A tyrosine on a helix of the ferric uptake regulation protein from Alcaligenaceae offers a binder both an aromatic ring to lean on and a hydroxyl for hydrogen bonding. This protein is our target.

Target sequence: MVLTKPVLSTQEFLQQAEEISESRGKRMTPIRKQVLAIIATDERCMKAYEILEAMQKDFPSSKPATVYRALEFLETEGFIHRLDALNGWTACNDLDIHGHDHNLLIVCTQCGLVAEVDAPDVSHKLQALISQTGFKQNSAQTEIRATCLKCNQQDNSN

The starting design is a helical minibinder of 87 residues: PLPPPSDEQMRELMAAMDALRGEERRGGLSPEEAAAFRMFLEGDEEDEEEVLRALLRAARSSSDKHRRFFFYLYMYRYMMLRQRQQQ

Predicted structure:
Amino acid sequence: MVLTKPVLSTQEFLQQAEEISESRGKRMTPIRKQVLAIIATDERCMKAYEILEAMQKDFPSSKPATVYRALEFLETEGFIHRLDALNGWTACNDLDIHGHDHNLLIVCTQCGLVAEVDAPDVSHKLQALISQTGFKQNSAQTEIRATCLKCNQQDNSN
Amino acid sequence: PLPPPSDEQMRELMAAMDALRGEERRGGLSPEEAAAFRMFLEGDEEDEEEVLRALLRAARSSSDKHRRFFFYLYMYRYMMLRQRQQQ
Repeated sequence: MVLTKPVLSTQEFLQQAEEISESRGKRMTPIRKQVLAIIATDERCMKAYEILEAMQKDFPSSKPATVYRALEFLETEGFIHRLDALNGWTACNDLDIHGHDHNLLIVCTQCGLVAEVDAPDVSHKLQALISQTGFKQNSAQTEIRATCLKCNQQDNSN
Repeated sequence: PLPPPSDEQMRELMAAMDALRGEERRGGLSPEEAAAFRMFLEGDEEDEEEVLRALLRAARSSSDKHRRFFFYLYMYRYMMLRQRQQQ
């Protein structure tokens, strides 16, 4: 039986991330917290330059390198995912992902909406099929490019 | 006076940093390239001339693929230096 954890509120997510970081001997600096907050409050995949623009509202002197170092830290700690389809970032739904089954990341290529699905039985079957072809999957995450319901309805309008 | 970086220039800069980090992770950067990239990310204003020199040297010695990434990094730091000198 696959059990999914409840979706955390943004505030609960940020608090949990800070607690995890501190338990690892790392510091969630104000910049790191704000970058994570920006990413976590948006259901859409965010590109690095969009994150920089949002950062500058509260931290007007934010520089590209400073924002990029924060992204690097947050990804390494497992709090955000890089999405190759759109060269962007999304927050992890479950902060204990390193001890969990492979998640599926479904991204709308039109609007950037992201769904993270905990589906270990599907992921296991996918891994088995990939192995049968003689390929090895290079990533712990399976990224799926799709079209969300809203964008699909807009494509069908006259 | 030099204008501030455009939105397009900022997108290109961020993309270049992503590309270089990817190469660094897979061991595809020379020691000189890796050092220049880390100096760009971590260097402060007191080291600006050293950072610019390292980036330019990396651009000149790099493959065509990597050269343009180091050029974007160089141009950004150069533009920021020139803006500070104009006060």

All structures here are computed, and each effect on binding is a judgment drawn from the predicted interface rather than a measurement.

That tyrosine is Tyr68. The target's site also includes a largely nonpolar group, Ala48, Tyr49, Leu52, Pro64 and Ala65, and a charged group, Lys63, Arg69, Glu72, Glu75 and Arg82. The binder meets them mainly with helix 1, helped by helices 2 and 4 and a loop. Each variant is made from the baseline, meaning the best design so far, and compared with it.

Introducing L41I into helix 2 of the binder leaves its predicted affinity about the same. Leu41 rests against the target's Tyr68 and makes a backbone hydrogen bond to Arg69. Isoleucine, equal in size but branched differently, preserves both and also leans on Arg69, with no evident benefit. Leucine stays.

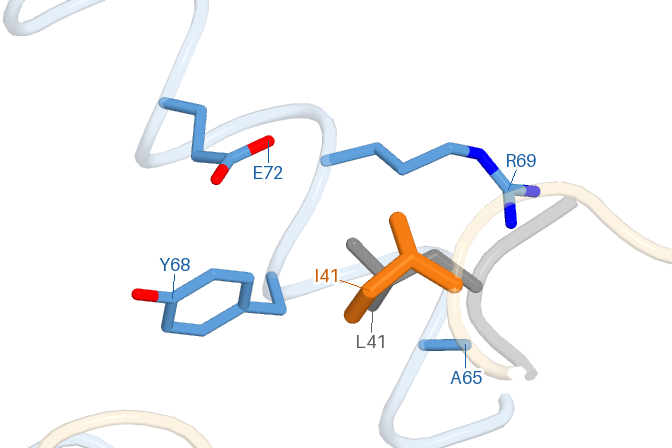
L41I is shown with the old side chain in gray, the new one in orange, and target residues Ala65, Tyr68, Arg69 and Glu72 in blue. Each close-up shows one of several predicted models, with close polar atoms joined by dashes; the discussion ignores those that don't recur across predictions.

The L41F variant is set against the baseline, and its computed binding is far inferior. The binder can no longer be placed reliably on the target, so the new contacts are unknown. Since isoleucine is tolerated, a reasonable inference is that the space beside the target's Tyr68 suits an aliphatic group but not a larger, rigid ring.

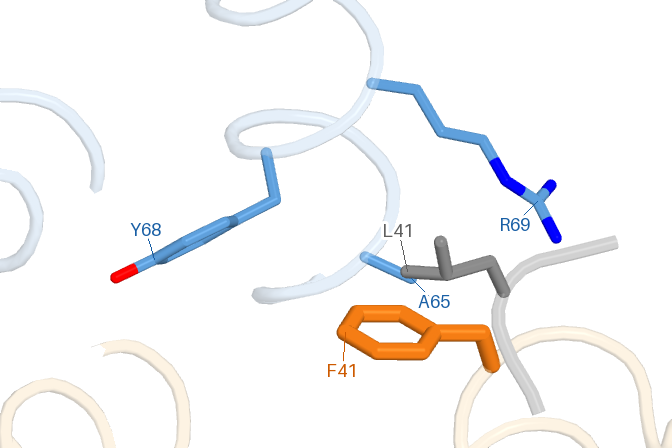
L41F is shown beside target residues Ala65, Tyr68 and Arg69.

With R11V, the binder is expected to hold the target much as before. Both arginine and valine at this helix 1 position lie against the target's Tyr49, which suggests that the contact needs some hydrocarbon surface and has little use for the charge. Arg11 is retained.

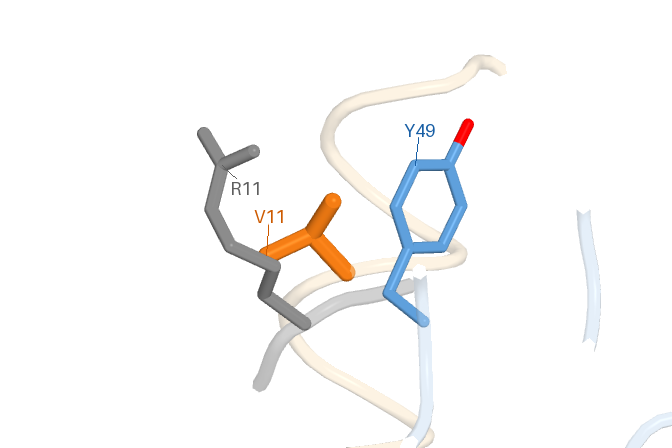
R11V is shown with the target's Tyr49.

Introducing R38K into helix 2 sharply decreases predicted affinity. Arg38 forms a salt bridge with the target's Glu72, whereas the lysine variant yields no dependable model of the complex. Positive charge alone appears insufficient: arginine reaches farther, and its flat guanidinium group can engage both oxygens of a carboxylate.

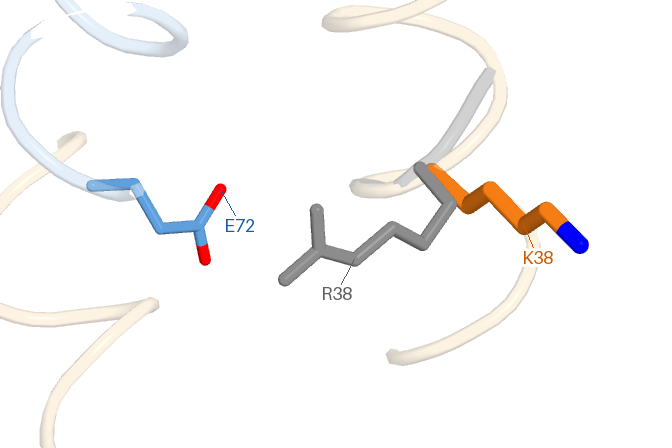
R38K is shown near the target's Glu72, with the variant superimposed on the earlier design's pose.

Compared with the baseline, the Y76L variant has much poorer modelled binding. Tyr76 reaches from binder helix 4 to the target's Pro64, and with leucine the arrangement of the partners becomes uncertain. Aromatic rings often stack well on proline, and leucine may lack the reach and flat face to substitute.

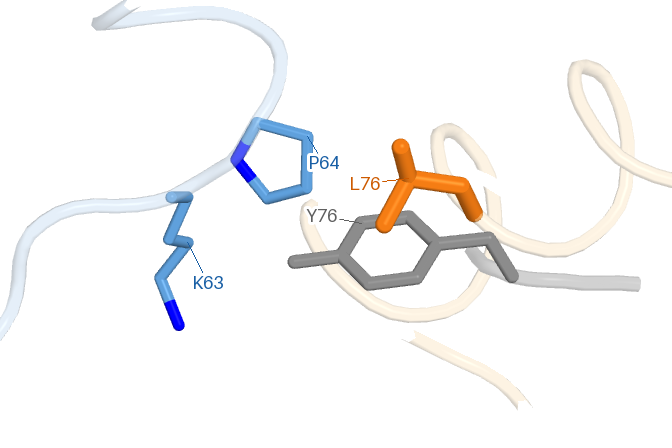
Y76L is shown alongside target residues Lys63 and Pro64.

With E42Q, the binder is predicted to bind about as avidly as before. Glu42, on helix 2, only grazes the target's Arg69, and glutamine does likewise. Opposite charges this loosely associated seem to contribute little, and the baseline keeps its glutamate.

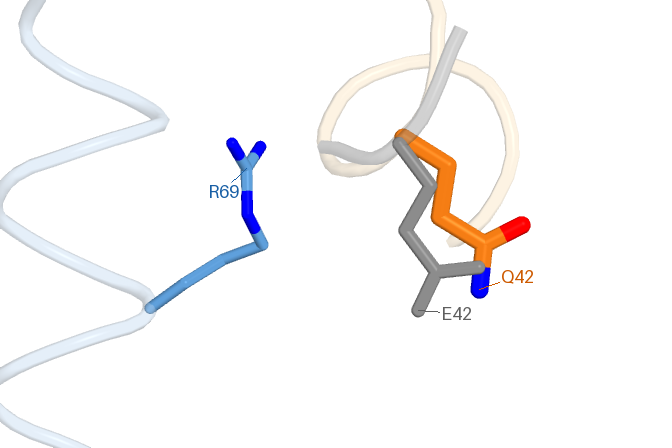
E42Q is shown with the target's Arg69.

Placing F40V in helix 2 greatly lowers computed affinity. Phe40 has just a glancing contact with the target's Ala65, and the valine variant has no trustworthy bound structure. So faint a contact does not explain the loss, though the ring might support the binder's own fold.

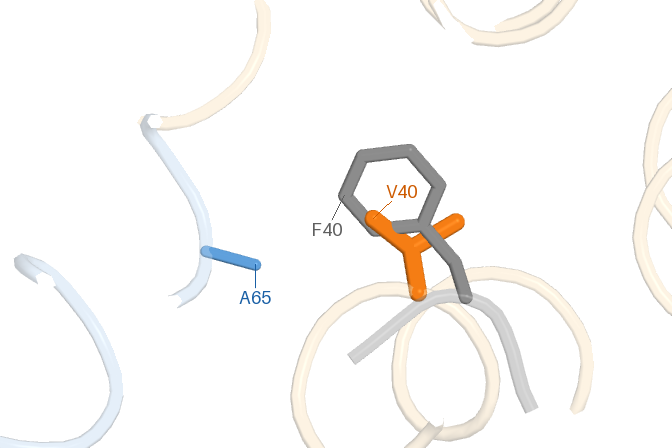
F40V is shown near the target's Ala65.

When the D18E variant is weighed against the baseline, its predicted binding is far weaker. Asp18, on helix 1, forms a hydrogen bond with the target's Tyr68 and a salt bridge with Arg82. Glutamate keeps the charge, yet the binder's position becomes unclear. Its extra methylene group probably carries the carboxylate past the spot where it can serve both partners.

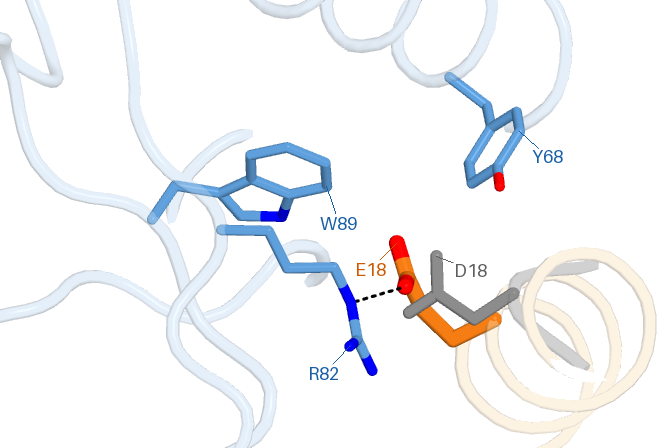
D18E is shown among target residues Tyr68, Arg82 and Trp89.

With R21Q, the binder is expected to bind less avidly. Arg21, on helix 1, lies along the target's Tyr68 and Glu72 and forms salt bridges with Glu72 and Glu75. Glutamine still touches Tyr68, but trades the acidic partners for contact with the target's Trp89 and a hydrogen bond to Arg82.

Elsewhere, binder Asp18 gains a backbone hydrogen bond to target Tyr68, binder Arg25 settles against target Arg82, and binder Glu45 loses its salt bridge to target Lys63. The new contacts apparently fail to repay the lost charge pairs, and Arg21 remains.

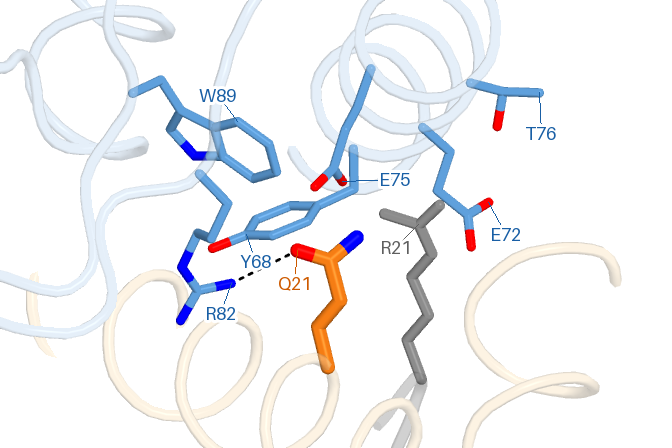
R21Q is shown with target residues Tyr68, Glu72, Glu75, Thr76, Arg82 and Trp89.

Introducing M14W into helix 1 decreases modelled affinity. Met14 nestles against the target's Ala48 and Pro64, while the tryptophan variant cannot be positioned with confidence. A flexible methionine can follow an uneven surface, and the bulky indole plausibly fits it less well.

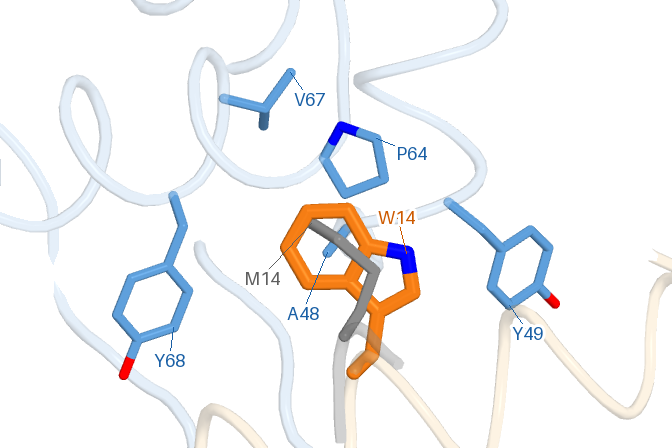
M14W is shown among target residues Ala48, Tyr49, Pro64, Val67 and Tyr68.

The F40L variant falls far below the baseline in predicted binding. Phenylalanine at this helix 2 position hardly reaches the target's Ala65, and leucine, like valine, leaves the complex poorly defined. The contacts again offer no explanation, but the cost of both smaller aliphatic residues suggests that the binder needs the ring's size or shape.

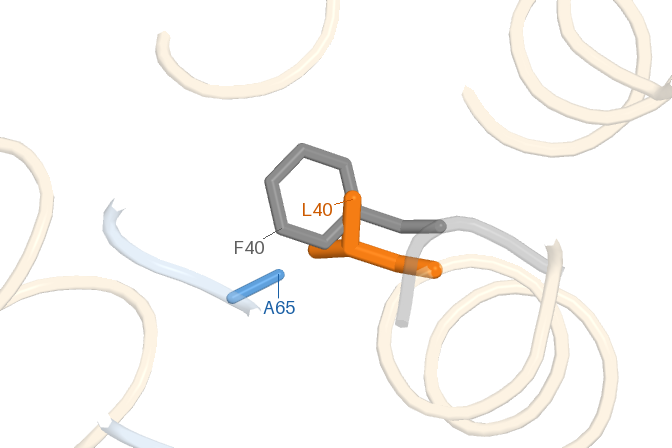
F40L is shown with the target's Ala65.

With M17L, the binder is predicted to bind more avidly. Met17, on helix 1, touches the target's Pro64 and Tyr68, whereas leucine rests on Tyr68 alone. No added contact accounts for the gain. Leucine has fewer rotatable bonds, so it may give up less freedom on binding. This variant becomes the baseline.

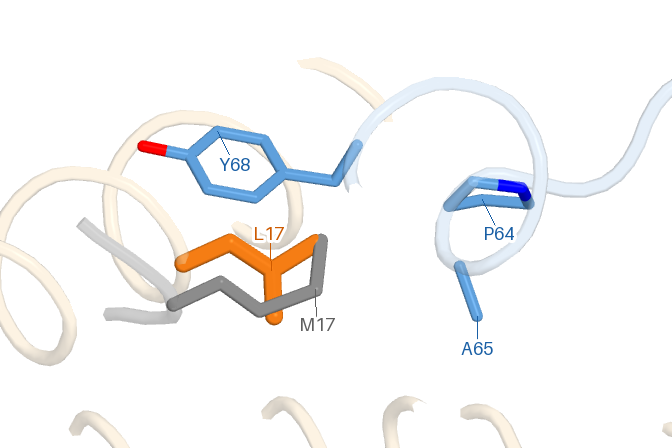
M17L is shown beside target residues Pro64, Ala65 and Tyr68.

Adding M10L to this baseline greatly increases computed affinity. Met10, early in helix 1, lies against the target's Tyr49 and Pro64. Leucine keeps Tyr49 and exchanges Pro64 for the target's Leu52. Its compact, branched shape may sit more snugly on this nonpolar patch. M10L is carried forward along with M17L.

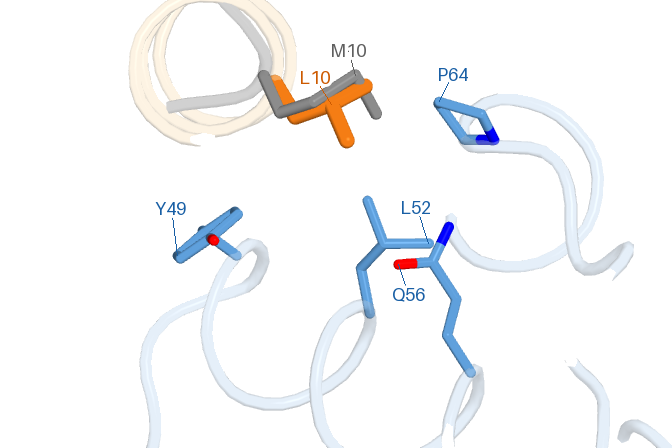
M10L is shown with target residues Tyr49, Leu52, Gln56 and Pro64.

The F71Y variant is set against the new baseline, and its predicted binding is essentially indistinguishable. Neither ring at this helix 4 position makes a lasting contact with the target, so the added hydroxyl presumably has nothing to offer the interface. Phe71 stays.

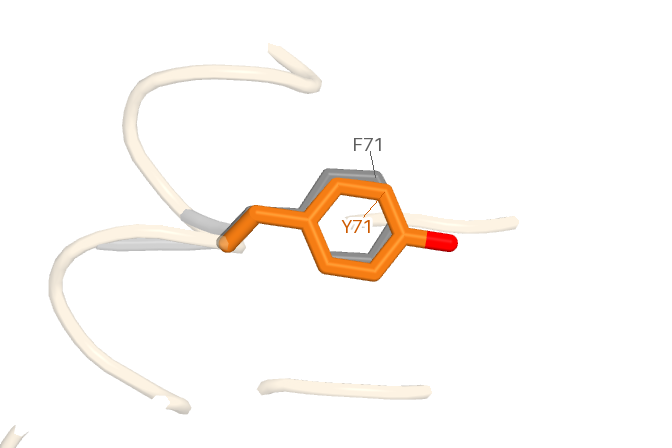
F71Y is shown with no target residue near enough to be drawn.

With G22Q, the binder is expected to grip the target more tightly. Gly22, on helix 1, has no consistent partner, whereas glutamine extends to lie against the target's Arg82. Binder Asp18 now also presses against that arginine, and binder Leu17 gains contact with target Pro64. The benefit could come from these contacts, from glutamine's greater tendency to form a helix, or from both. G22Q joins the baseline.

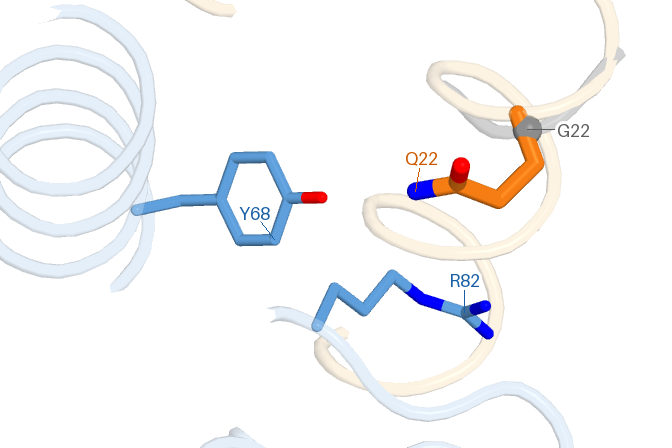
G22Q is shown near target residues Tyr68 and Arg82.

Introducing D18Q into helix 1 causes a large drop in predicted affinity. Aspartate touches the target's Tyr68 and Arg82, with a hydrogen bond to the first and a salt bridge to the second. Glutamine keeps only the packing against Arg82 and instead hydrogen bonds to the target's Asn87, including its backbone. Binder Asp7 also gains a hydrogen bond to target Tyr49.

Read together with D18E, this suggests that aspartate's short reach matters, since a longer side chain fares badly with or without the charge. Asp18 is kept.

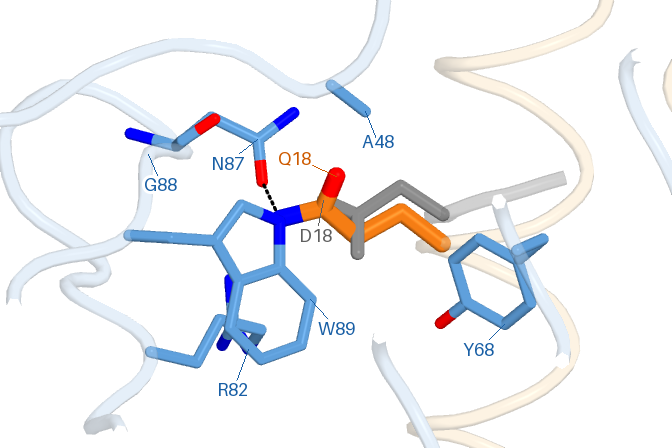
D18Q is shown among target residues Ala48, Tyr68, Arg82, Asn87, Gly88 and Trp89.

The D7P variant is about level with the baseline in modelled binding. Aspartate and proline alike merely brush the target's Tyr49. Proline usually disrupts a helix but is often accepted in its first turn, which may explain the tolerance so near the start of helix 1. The replacement is not adopted.

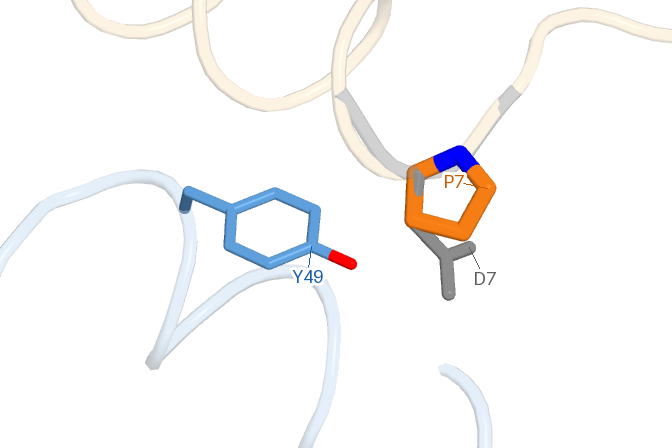
D7P is shown with the target's Tyr49.

The best design overall carries M10L, M17L and G22Q, and it is predicted to bind far better than the starting design, with a confidently modelled interface.

Final sequence: PLPPPSDEQLRELMAALDALRQEERRGGLSPEEAAAFRMFLEGDEEDEEEVLRALLRAARSSSDKHRRFFFYLYMYRYMMLRQRQQQ

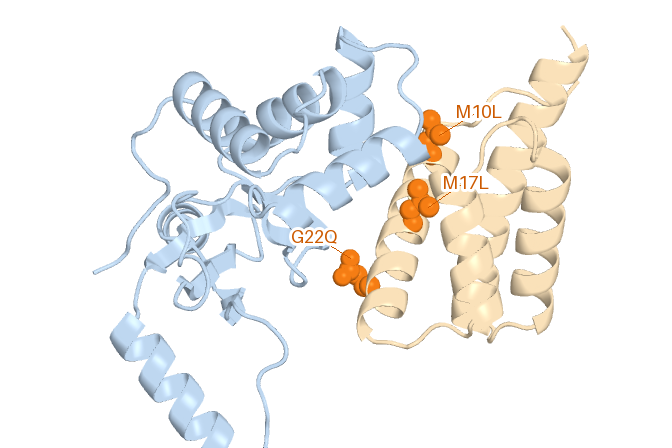
The whole final complex is shown with the target in pale blue, the binder in pale orange, and the side chains changed by M10L, M17L and G22Q as orange spheres.

For this target, the predictions favor a helix that lays medium-sized nonpolar side chains across Ala48, Tyr49, Leu52, Pro64 and Tyr68. On the binder, that means leucine over methionine at positions 10 and 17, and methionine over tryptophan at 14. Support comes from binder Leu13 and Tyr76 against the target's Pro64, and from leucine or isoleucine at binder position 41 against the target's Tyr68.

The polar contacts appear to need geometry as well as charge. The predictions favor a short aspartate at binder position 18 to join the target's Tyr68 and Arg82, with glutamine at 22 against the same arginine. They also favor arginine at binder position 21 for the target's Glu72 and Glu75, and at 38 for Glu72. Binder Arg25 and Glu45 pair with target Glu75 and Lys63 respectively, although no variant tests them directly.

Binder positions 7, 11, 42 and 71 accept the replacements tried with little predicted effect. The changes to avoid, by these predictions, are bulky rings at 14 or 41, a longer side chain at 18, glutamine at 21, lysine at 38, and smaller aliphatic residues in place of Tyr76 or Phe40, even though Phe40 scarcely meets the target.